# An antibody Fv against a Cytophagales nucleotidyltransferase domain-containing protein

Target sequence: MTSLQQITSEFKQSMLRLYGDQLAQVILYGSYARGDYNAESDVDLAVVLHIERVERWREVERIAPVVVDLSVKYNCLISPIVLEASRLNGSQNLFIRHVRQEGIAL

Starting Fv, with each chain numbered sequentially: VH: QVQLVQSGAEVQKPGASVKVSCKASGYTSRLYLVNWVRQATGQGLEWMGWMWPELGLPGYAQKFQGRVTLTRNTSISTAYMELTSLRSEDTAVYYCATSQLKSRETLFLLNYWGQGTLVTVSS VL: DIQLTQSPSSLSASVGDSVTITCRASQGISSGLAWYQQRPGKVPEVLIYAASSLQSGVPSRFSGSGSGTDFTLTISSLQPEDVATYYCQKTNDYDGTFGQGTRLEIK

In silico complex, binder last:
């Protein structure tokens, strides 16, 4: 099992523990999803929630210990974003479209 | 050689806010944390929280939750601590100090300290 | 957040004495504890990390021991420059709480 598979599995399990039924999915995106990563690339992860409006600041604070723990354990940068499931599915924002189009559901 | 340079002393009135800056230099790794610690005159050290500047990820001591906001500007390698609803009890020297992301055991080991910023809250 | 209680709050000793400062955590913290020295008018400096590891450049007369809830800093041959306040600090598990400090004076 690759380090990426270990990282993404542990991250998803932690999100399930934090969010339970509020967790819609976890998406790998960016260079690891495209396959053009290198040793210095961040592991880009989107945490998608079943809530009407995400306050990014508050959710980032909540998940920060998980991100730090895994980054220390695997000696890499894990870079999260948090967004609403409705926004993932409906937004025309270029960044969200890229996450939707290139992302790999975990 | 890691250096942390903080903004100058502040005098504020009760109810106001203060924002202290901490410019970090000499780091070659993105795997470090900025911690904030304060010390009132003749009192002990009080840990306020931490921030991972590279990713903008903060954490707060329970006592300060809701009054402290930790932010950063990565383009100028500067971390910020903003404290709101100031009281006379908030009069203290505020330090930034950095730790390295090397192990969970030493996550908040504060190897490098800024010079401190005196914040005085008086009417 | 946990509570770290240092004992004694202050002490006075003579040059050459051995002194012991203790730090007790309200719950187990494994070996995630550091000791700092703060000389008057100076910023704190690390003495001991991971409960017992000596920081580079710190004299070997400083030593740390303990794990779990009970920790000890020992200065085995007190020198005049050791006049300071000493702090323990939890360094793991997202809680960086300090003990209240121990002020050391030379008689």
């Amino acid at each position: 099992m690759t380090s990426l598979q270990q990282i993404t599995s542990e991250f998803k399990q932690s999100m399930l523990r934090l969010y339970g039924d509020q967790l819609a999915q976890v998406i790998l995106y960016g260079s690891y999803a495209r396959g053009d990563y290198n040793a210095e690339s961040d592991v880009d992860l989107a945490v998608v929630l079943h809530i009407e409006r995400v306050e990014r600041w508050r959710e980032v604070e909540r998940i920060a210990p998980v991100v730090v723990d895994l980054s220390v354990k695997y000696n890499c940068l894990i870079s999260p974003i948090v967004l609403e499931a409705s926004r993932l599915n409906g937004s025309q924002n270029l960044f969200i479209r890229h996450v939707r189009q290139e992302g790999i559901a975990l | 050689q890691v250096q942390l340079v903080q903004s100058g002393a502040e005098v504020q009135k009760p109810g106001a806010s203060v924002k202290v800056s901490c410019k970090a230099s000499g780091y070659t790794s993105r795997l470090y944390l900025v911690n904030w610690v304060r010390q009132a005159t003749g009192q002990g050290l009080e840990w306020m929280g931490w921030m991972w500047p590279e990713l903008g990820l903060p954490g707060y001591a329970q006592k300060f939750q809701g009054r402290v906001t930790l932010t950063r500007n990565t383009s100028i390698s500067t971390a910020y601590m903003e404290l709101t609803s100031l009281r006379s009890e908030d009069t203290a020297v505020y330090y930034c100090a950095t730790s390295q992301l090397k192990s969970r055991e030493t996550l908040f080991l504060l190897n490098y300290w800024g010079q401190g910023t005196l914040v005085t809250v008086s009417s | 957040d946990i509570q770290l209680t240092q004992s004694p709050s202050s002490l006075s000793a003579s040059v050459g004495d051995s002194v012991t400062i203790t730090c007790r955590a309200s719950q187990g913290i494994s070996s995630g504890l550091a000791w700092y020295q703060q000389r008057p008018g100076k910023v704190p400096e690390v003495l001991i990390y991971a409960a017992s590891s000596l920081q580079s450049g710190v004299p070997s007369r400083f030593s740390g021991s303990g794990s779990g809830t009970d920790f000890t800093l020992t200065i085995s041959s007190l020198q005049p420059e050791d006049v300071a306040t000493y702090y323990c600090q939890k360094t793991n598990d997202y809680d960086g709480t300090f003990g209240q400090g121990t002020r050391l004076e030379i008689k």

All structures and binding effects here are computed estimates that would need confirming by experiment.

## CDR-H3 against the target helix

Were the binder to take on H:Leu107Asn in round 1, the predicted result would be a loss of binding. (H: and L: mark the binder's heavy and light chains; unprefixed residues are the target's.) The leucine rests against Val68 on a target helix, whereas the asparagine cannot be placed with confidence. A polar amide probably makes a poor partner for valine, and the starting design remains the incumbent.

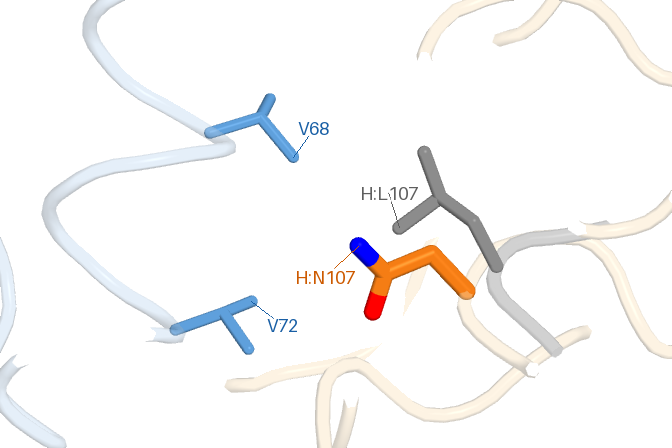
H:Leu107Asn near Val68 and Val72, with the old side chain gray, the new one orange and target residues blue. Each close-up shows one of several predicted models, with close polar atoms joined by dashes; a bond that most other predictions lack is treated as absent in the text.

Given H:Leu107Glu in round 2, predicted binding drops sharply. No reliable pose emerges for the glutamate either. Both replacements suggest that Val68 wants a nonpolar neighbor, and a charge would be especially costly to bury there. H:Leu107 stays.

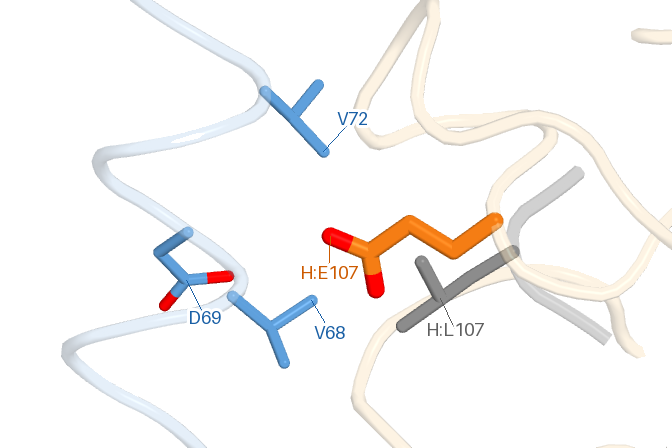
H:Leu107Glu with Val68, Asp69 and Val72.

## CDR-H1, CDR-H2 and CDR-L1

Round 3 brings H:Arg30Asn, and the predicted outcome is a loss of affinity. This CDR-H1 arginine forms a salt bridge with Asp42, hydrogen-bonds to the backbone of Glu40 and lies against Leu77. Asparagine's placement is uncertain, but it has neither the charge nor the length that likely suit this acidic loop. The arginine is kept.

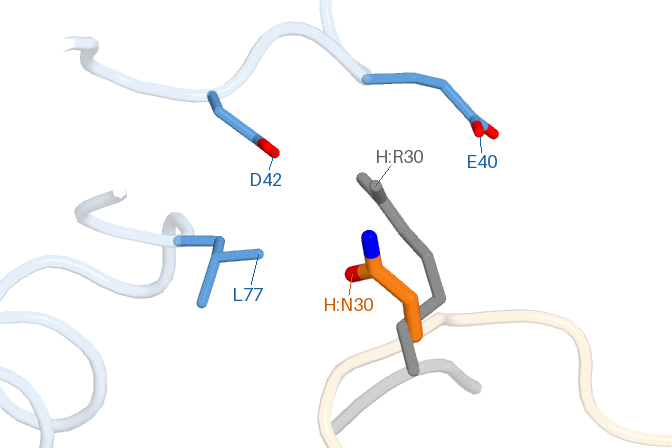
H:Arg30Asn with Glu40, Asp42 and Leu77.

In round 4, the H:Leu31Val variant looks like a worse binder than the incumbent in the prediction. The leucine, also in CDR-H1, contacts Leu77 on a target strand, while the valine has no dependable pose. The shorter side chain may simply fail to reach the target, and it is dropped.

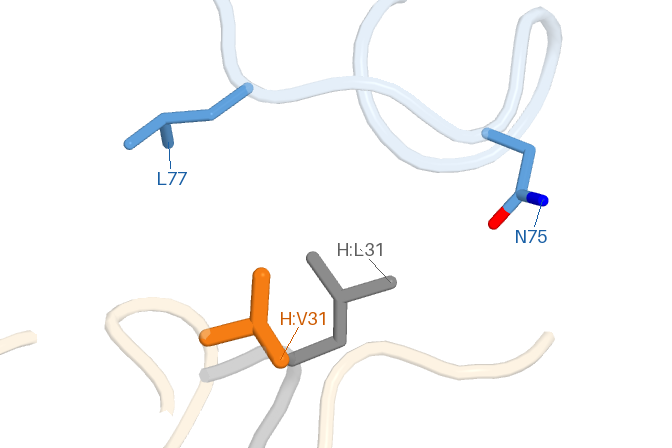
H:Leu31Val with Asn75 and Leu77.

In round 5's H:Leu57Val variant, the modelled bond with the target is weaker than in the incumbent. This CDR-H2 leucine sits against Ala64 and Val67. Valine keeps Ala64 but trades Val67 for Val60 and Glu61, and nearby H:Leu55 loses touch with Ser79. The smaller residue seems to shift how the loop seats, so the leucine stays.

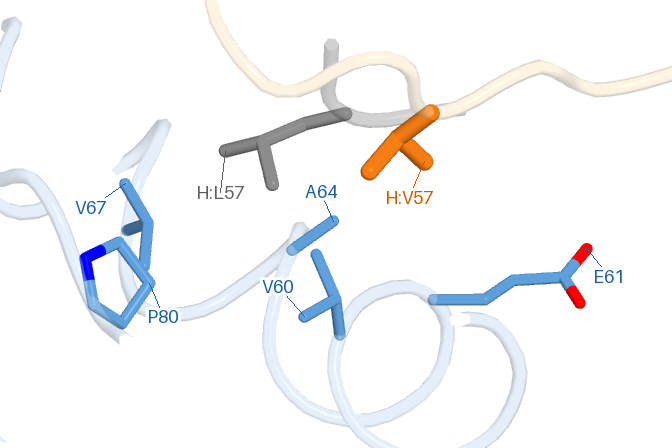
H:Leu57Val with Val60, Glu61, Ala64, Val67 and Pro80.

Were the binder to adopt H:Arg30Trp in round 6, the expected result would be a large loss of binding. The tryptophan cannot be confidently positioned. Like asparagine, it cannot replace the salt bridge to Asp42, and its rigid bulk may also crowd the loop. H:Arg30 is retained.

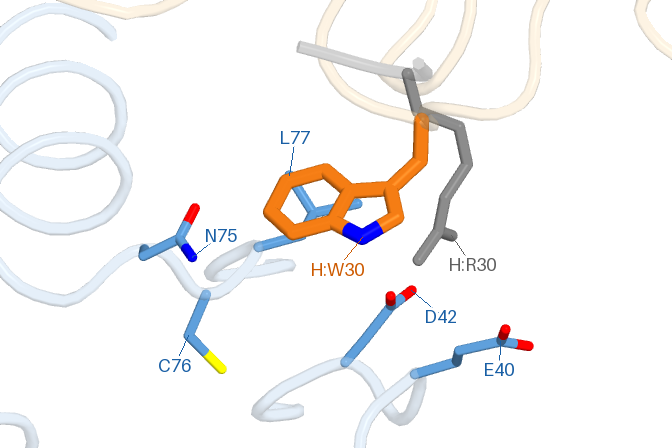
H:Arg30Trp with Glu40, Asp42, Asn75, Cys76 and Leu77.

With L:Gly32Ser in round 7, computed binding stays about level. Neither glycine nor serine at this CDR-L1 position makes lasting contact with the target, so the added hydroxyl appears to have nothing to engage. The incumbent stands.

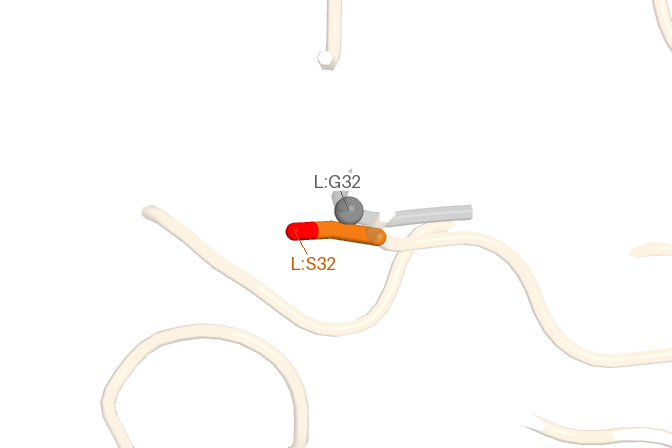
L:Gly32Ser, with no target residue near enough to draw.

Round 8 tests H:Leu57Arg, for a predicted large loss of affinity. Where leucine meets Ala64 and Val67, arginine finds no trustworthy pose. Taken with the valine result, this suggests a hydrophobic site that fits leucine and tolerates a long, charged side chain poorly. The mutation is discarded.

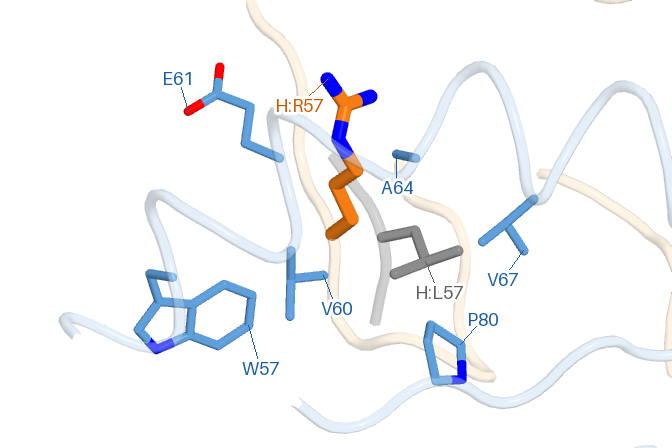
H:Leu57Arg with Trp57, Val60, Glu61, Ala64, Val67 and Pro80.

The H:Leu55Tyr variant of round 9 is predicted to be a far worse binder than the incumbent. This CDR-H2 leucine lies on the target strand at Leu77 and Ser79. The tyrosine's position is unresolved, though its ring may be too large for the space. The starting design is still the incumbent.

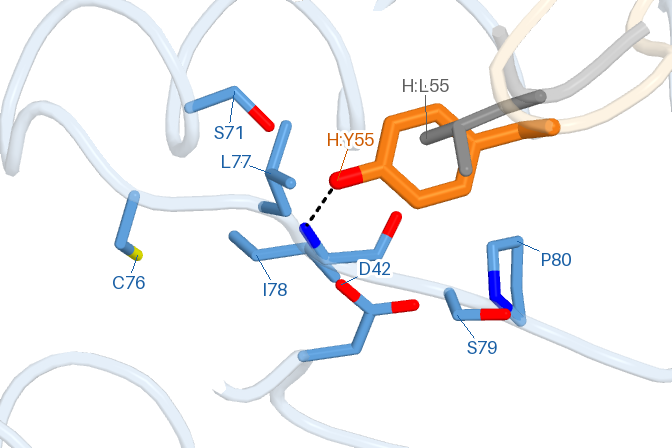
H:Leu55Tyr with Asp42, Ser71, Cys76 and the strand from Leu77 to Pro80.

## The helix face and the loop beyond it

In round 10's H:Leu101Met variant, the predicted bond with the target is much stronger than in the incumbent. The CDR-H3 leucine touches only Val72, whereas methionine spans both Val68 and Val72, a helical turn apart. H:Pro58 also gains contact with Glu61. A longer, more flexible nonpolar side chain plausibly covers this hydrophobic face better, and the variant becomes the incumbent.

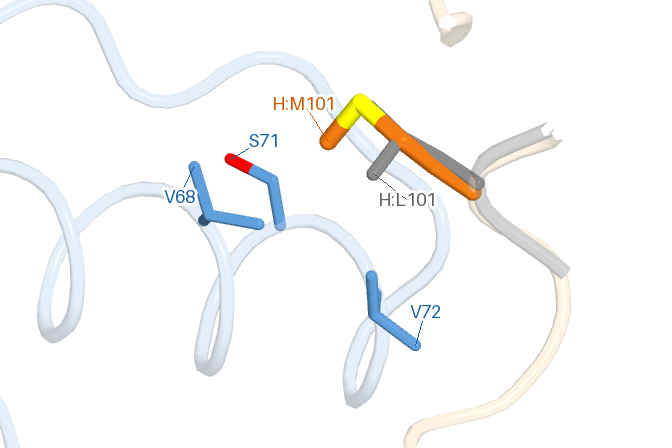
H:Leu101Met with Val68, Ser71 and Val72.

Were this incumbent to take on H:Leu31Arg in round 11, the modelled result would be an improvement in binding. In this background the leucine only grazes Asn75 and Cys76. Arginine lies against Asn75 and hydrogen-bonds to it, as well as to the backbone of Ser71 and Cys76. Its reach, which valine lacks, probably lets it donate to exposed carbonyls where the helix ends. The mutation is carried forward alongside H:Leu101Met.

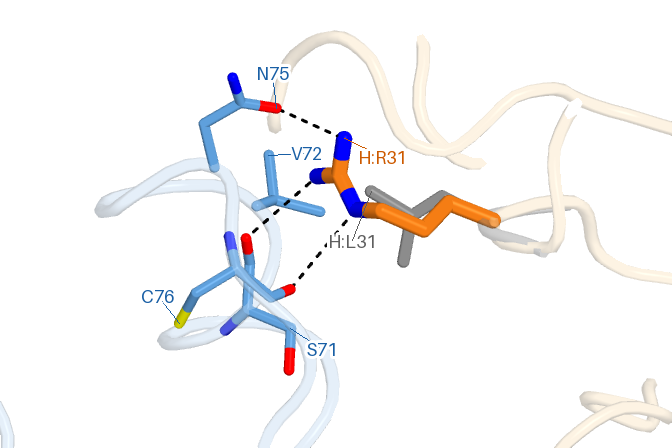
H:Leu31Arg with Ser71, Val72, Asn75 and Cys76.

Given H:Gln100Pro in round 12, expected binding holds roughly steady. Neither residue at this CDR-H3 position engages the target consistently. H:Arg104 loses its packing against Asp69, apparently at little cost. The glutamine stays.

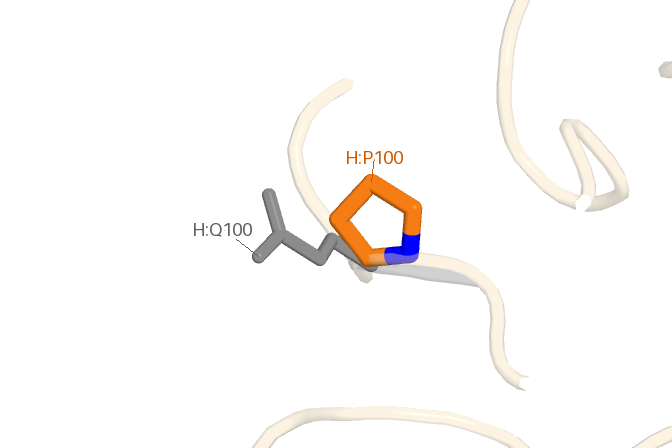
H:Gln100Pro, with no target residue close enough to show.

Round 13 introduces L:Tyr94Ala, and the predicted outcome is a loss of affinity. The CDR-L3 tyrosine covers Pro65, Val68 and Asp69, with hydrogen bonds to the Asp69 side chain and the helix backbone. Alanine keeps no stable contact. Elsewhere, H:Glu54 leaves Leu77, and H:Arg104 gives up packing on Asp69 to lie against the like-charged Lys73. The tyrosine seems both to grip the helix and to steady the wider interface, and it is kept.

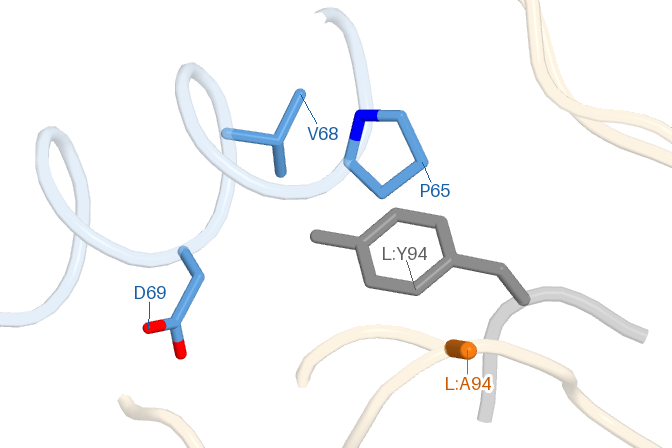
L:Tyr94Ala with Pro65, Val68 and Asp69.

In round 14, the H:Lys102Tyr variant looks, by prediction, like neither a better nor a worse binder than the incumbent. Both side chains merely brush Val72, so this CDR-H3 position is probably too peripheral for the swap to matter. The lysine remains.

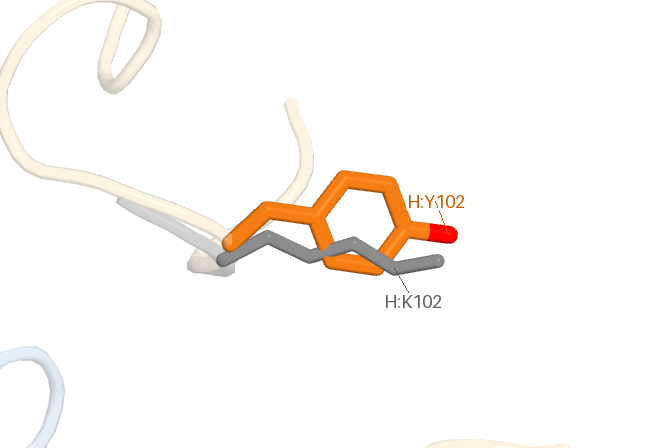
H:Lys102Tyr, with no target residue within drawing range.

## CDR-H2 along the target strand

In round 15's H:Leu55Asn variant, the computed bond with the target is stronger than in the incumbent. Asparagine gives up leucine's contact with Leu77, keeps Ser79 and adds a hydrogen bond to the backbone of Ile78. In CDR-H1, H:Arg30 now packs against Glu40, and H:Arg31 against Cys76 and Leu77. A compact amide likely satisfies the strand's exposed backbone in a way that leucine cannot and bulky tyrosine may have no room to. The mutation is kept.

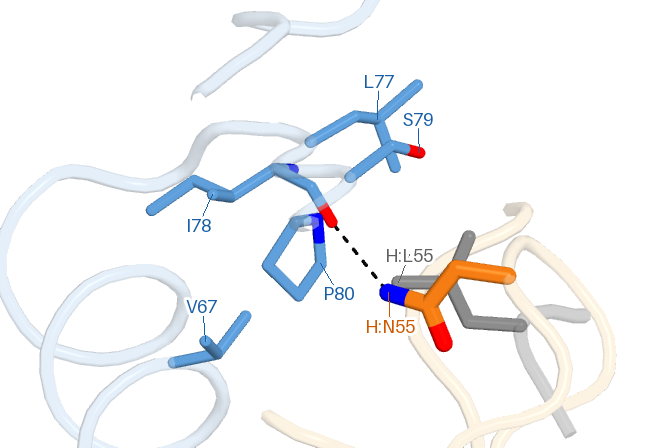
H:Leu55Asn with Val67, Leu77, Ile78, Ser79 and Pro80.

## What the target wants

The best design combines H:Leu101Met, H:Leu31Arg and H:Leu55Asn. It is predicted to bind far better than the starting design, through a confidently modelled interface.

Final sequence: VH: QVQLVQSGAEVQKPGASVKVSCKASGYTSRRYLVNWVRQATGQGLEWMGWMWPENGLPGYAQKFQGRVTLTRNTSISTAYMELTSLRSEDTAVYYCATSQMKSRETLFLLNYWGQGTLVTVSS VL: DIQLTQSPSSLSASVGDSVTITCRASQGISSGLAWYQQRPGKVPEVLIYAASSLQSGVPSRFSGSGSGTDFTLTISSLQPEDVATYYCQKTNDYDGTFGQGTRLEIK

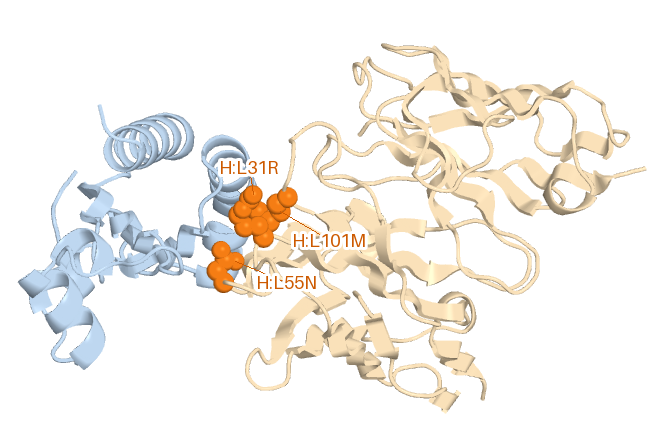
The whole final complex, with the target pale blue, the binder pale orange and the side chains that differ from the start as orange spheres.

On the helix, the predictions favor hydrophobic cover: H:Met101 across Val68 and Val72, H:Leu107 on Val68, and H:Leu57 among Val60, Ala64, Val67 and Pro80. L:Tyr94 supplies both a ring for packing and hydrogen bonds to Asp69 and the Pro65 backbone. H:Trp50 and H:Trp52 also flank Val68, H:Arg104 pairs with Asp69, and framework residues H:Tyr60 and H:Gln65 meet Glu61, although none of these is tested by mutation.

At the loops and strand, the predictions favor polar side chains of the right length. H:Arg30 forms salt bridges with Glu40 and Asp42 in the final model, H:Arg31 hydrogen-bonds to Asn75, and the small H:Asn55 bonds to the Ile78 backbone. H:Glu54 contacts Leu77 but sits close to the like-charged Asp42, and alternatives there are untested.

The predictions argue against polar or charged residues at H:107, arginine at H:57, shortening H:31 or H:57 to valine, aromatic bulk at H:30 or H:55, and removing the charge of H:Arg30 or the ring of L:Tyr94. The substitutions tried at L:32, H:100 and H:102, which have little or no target contact, make almost no predicted difference.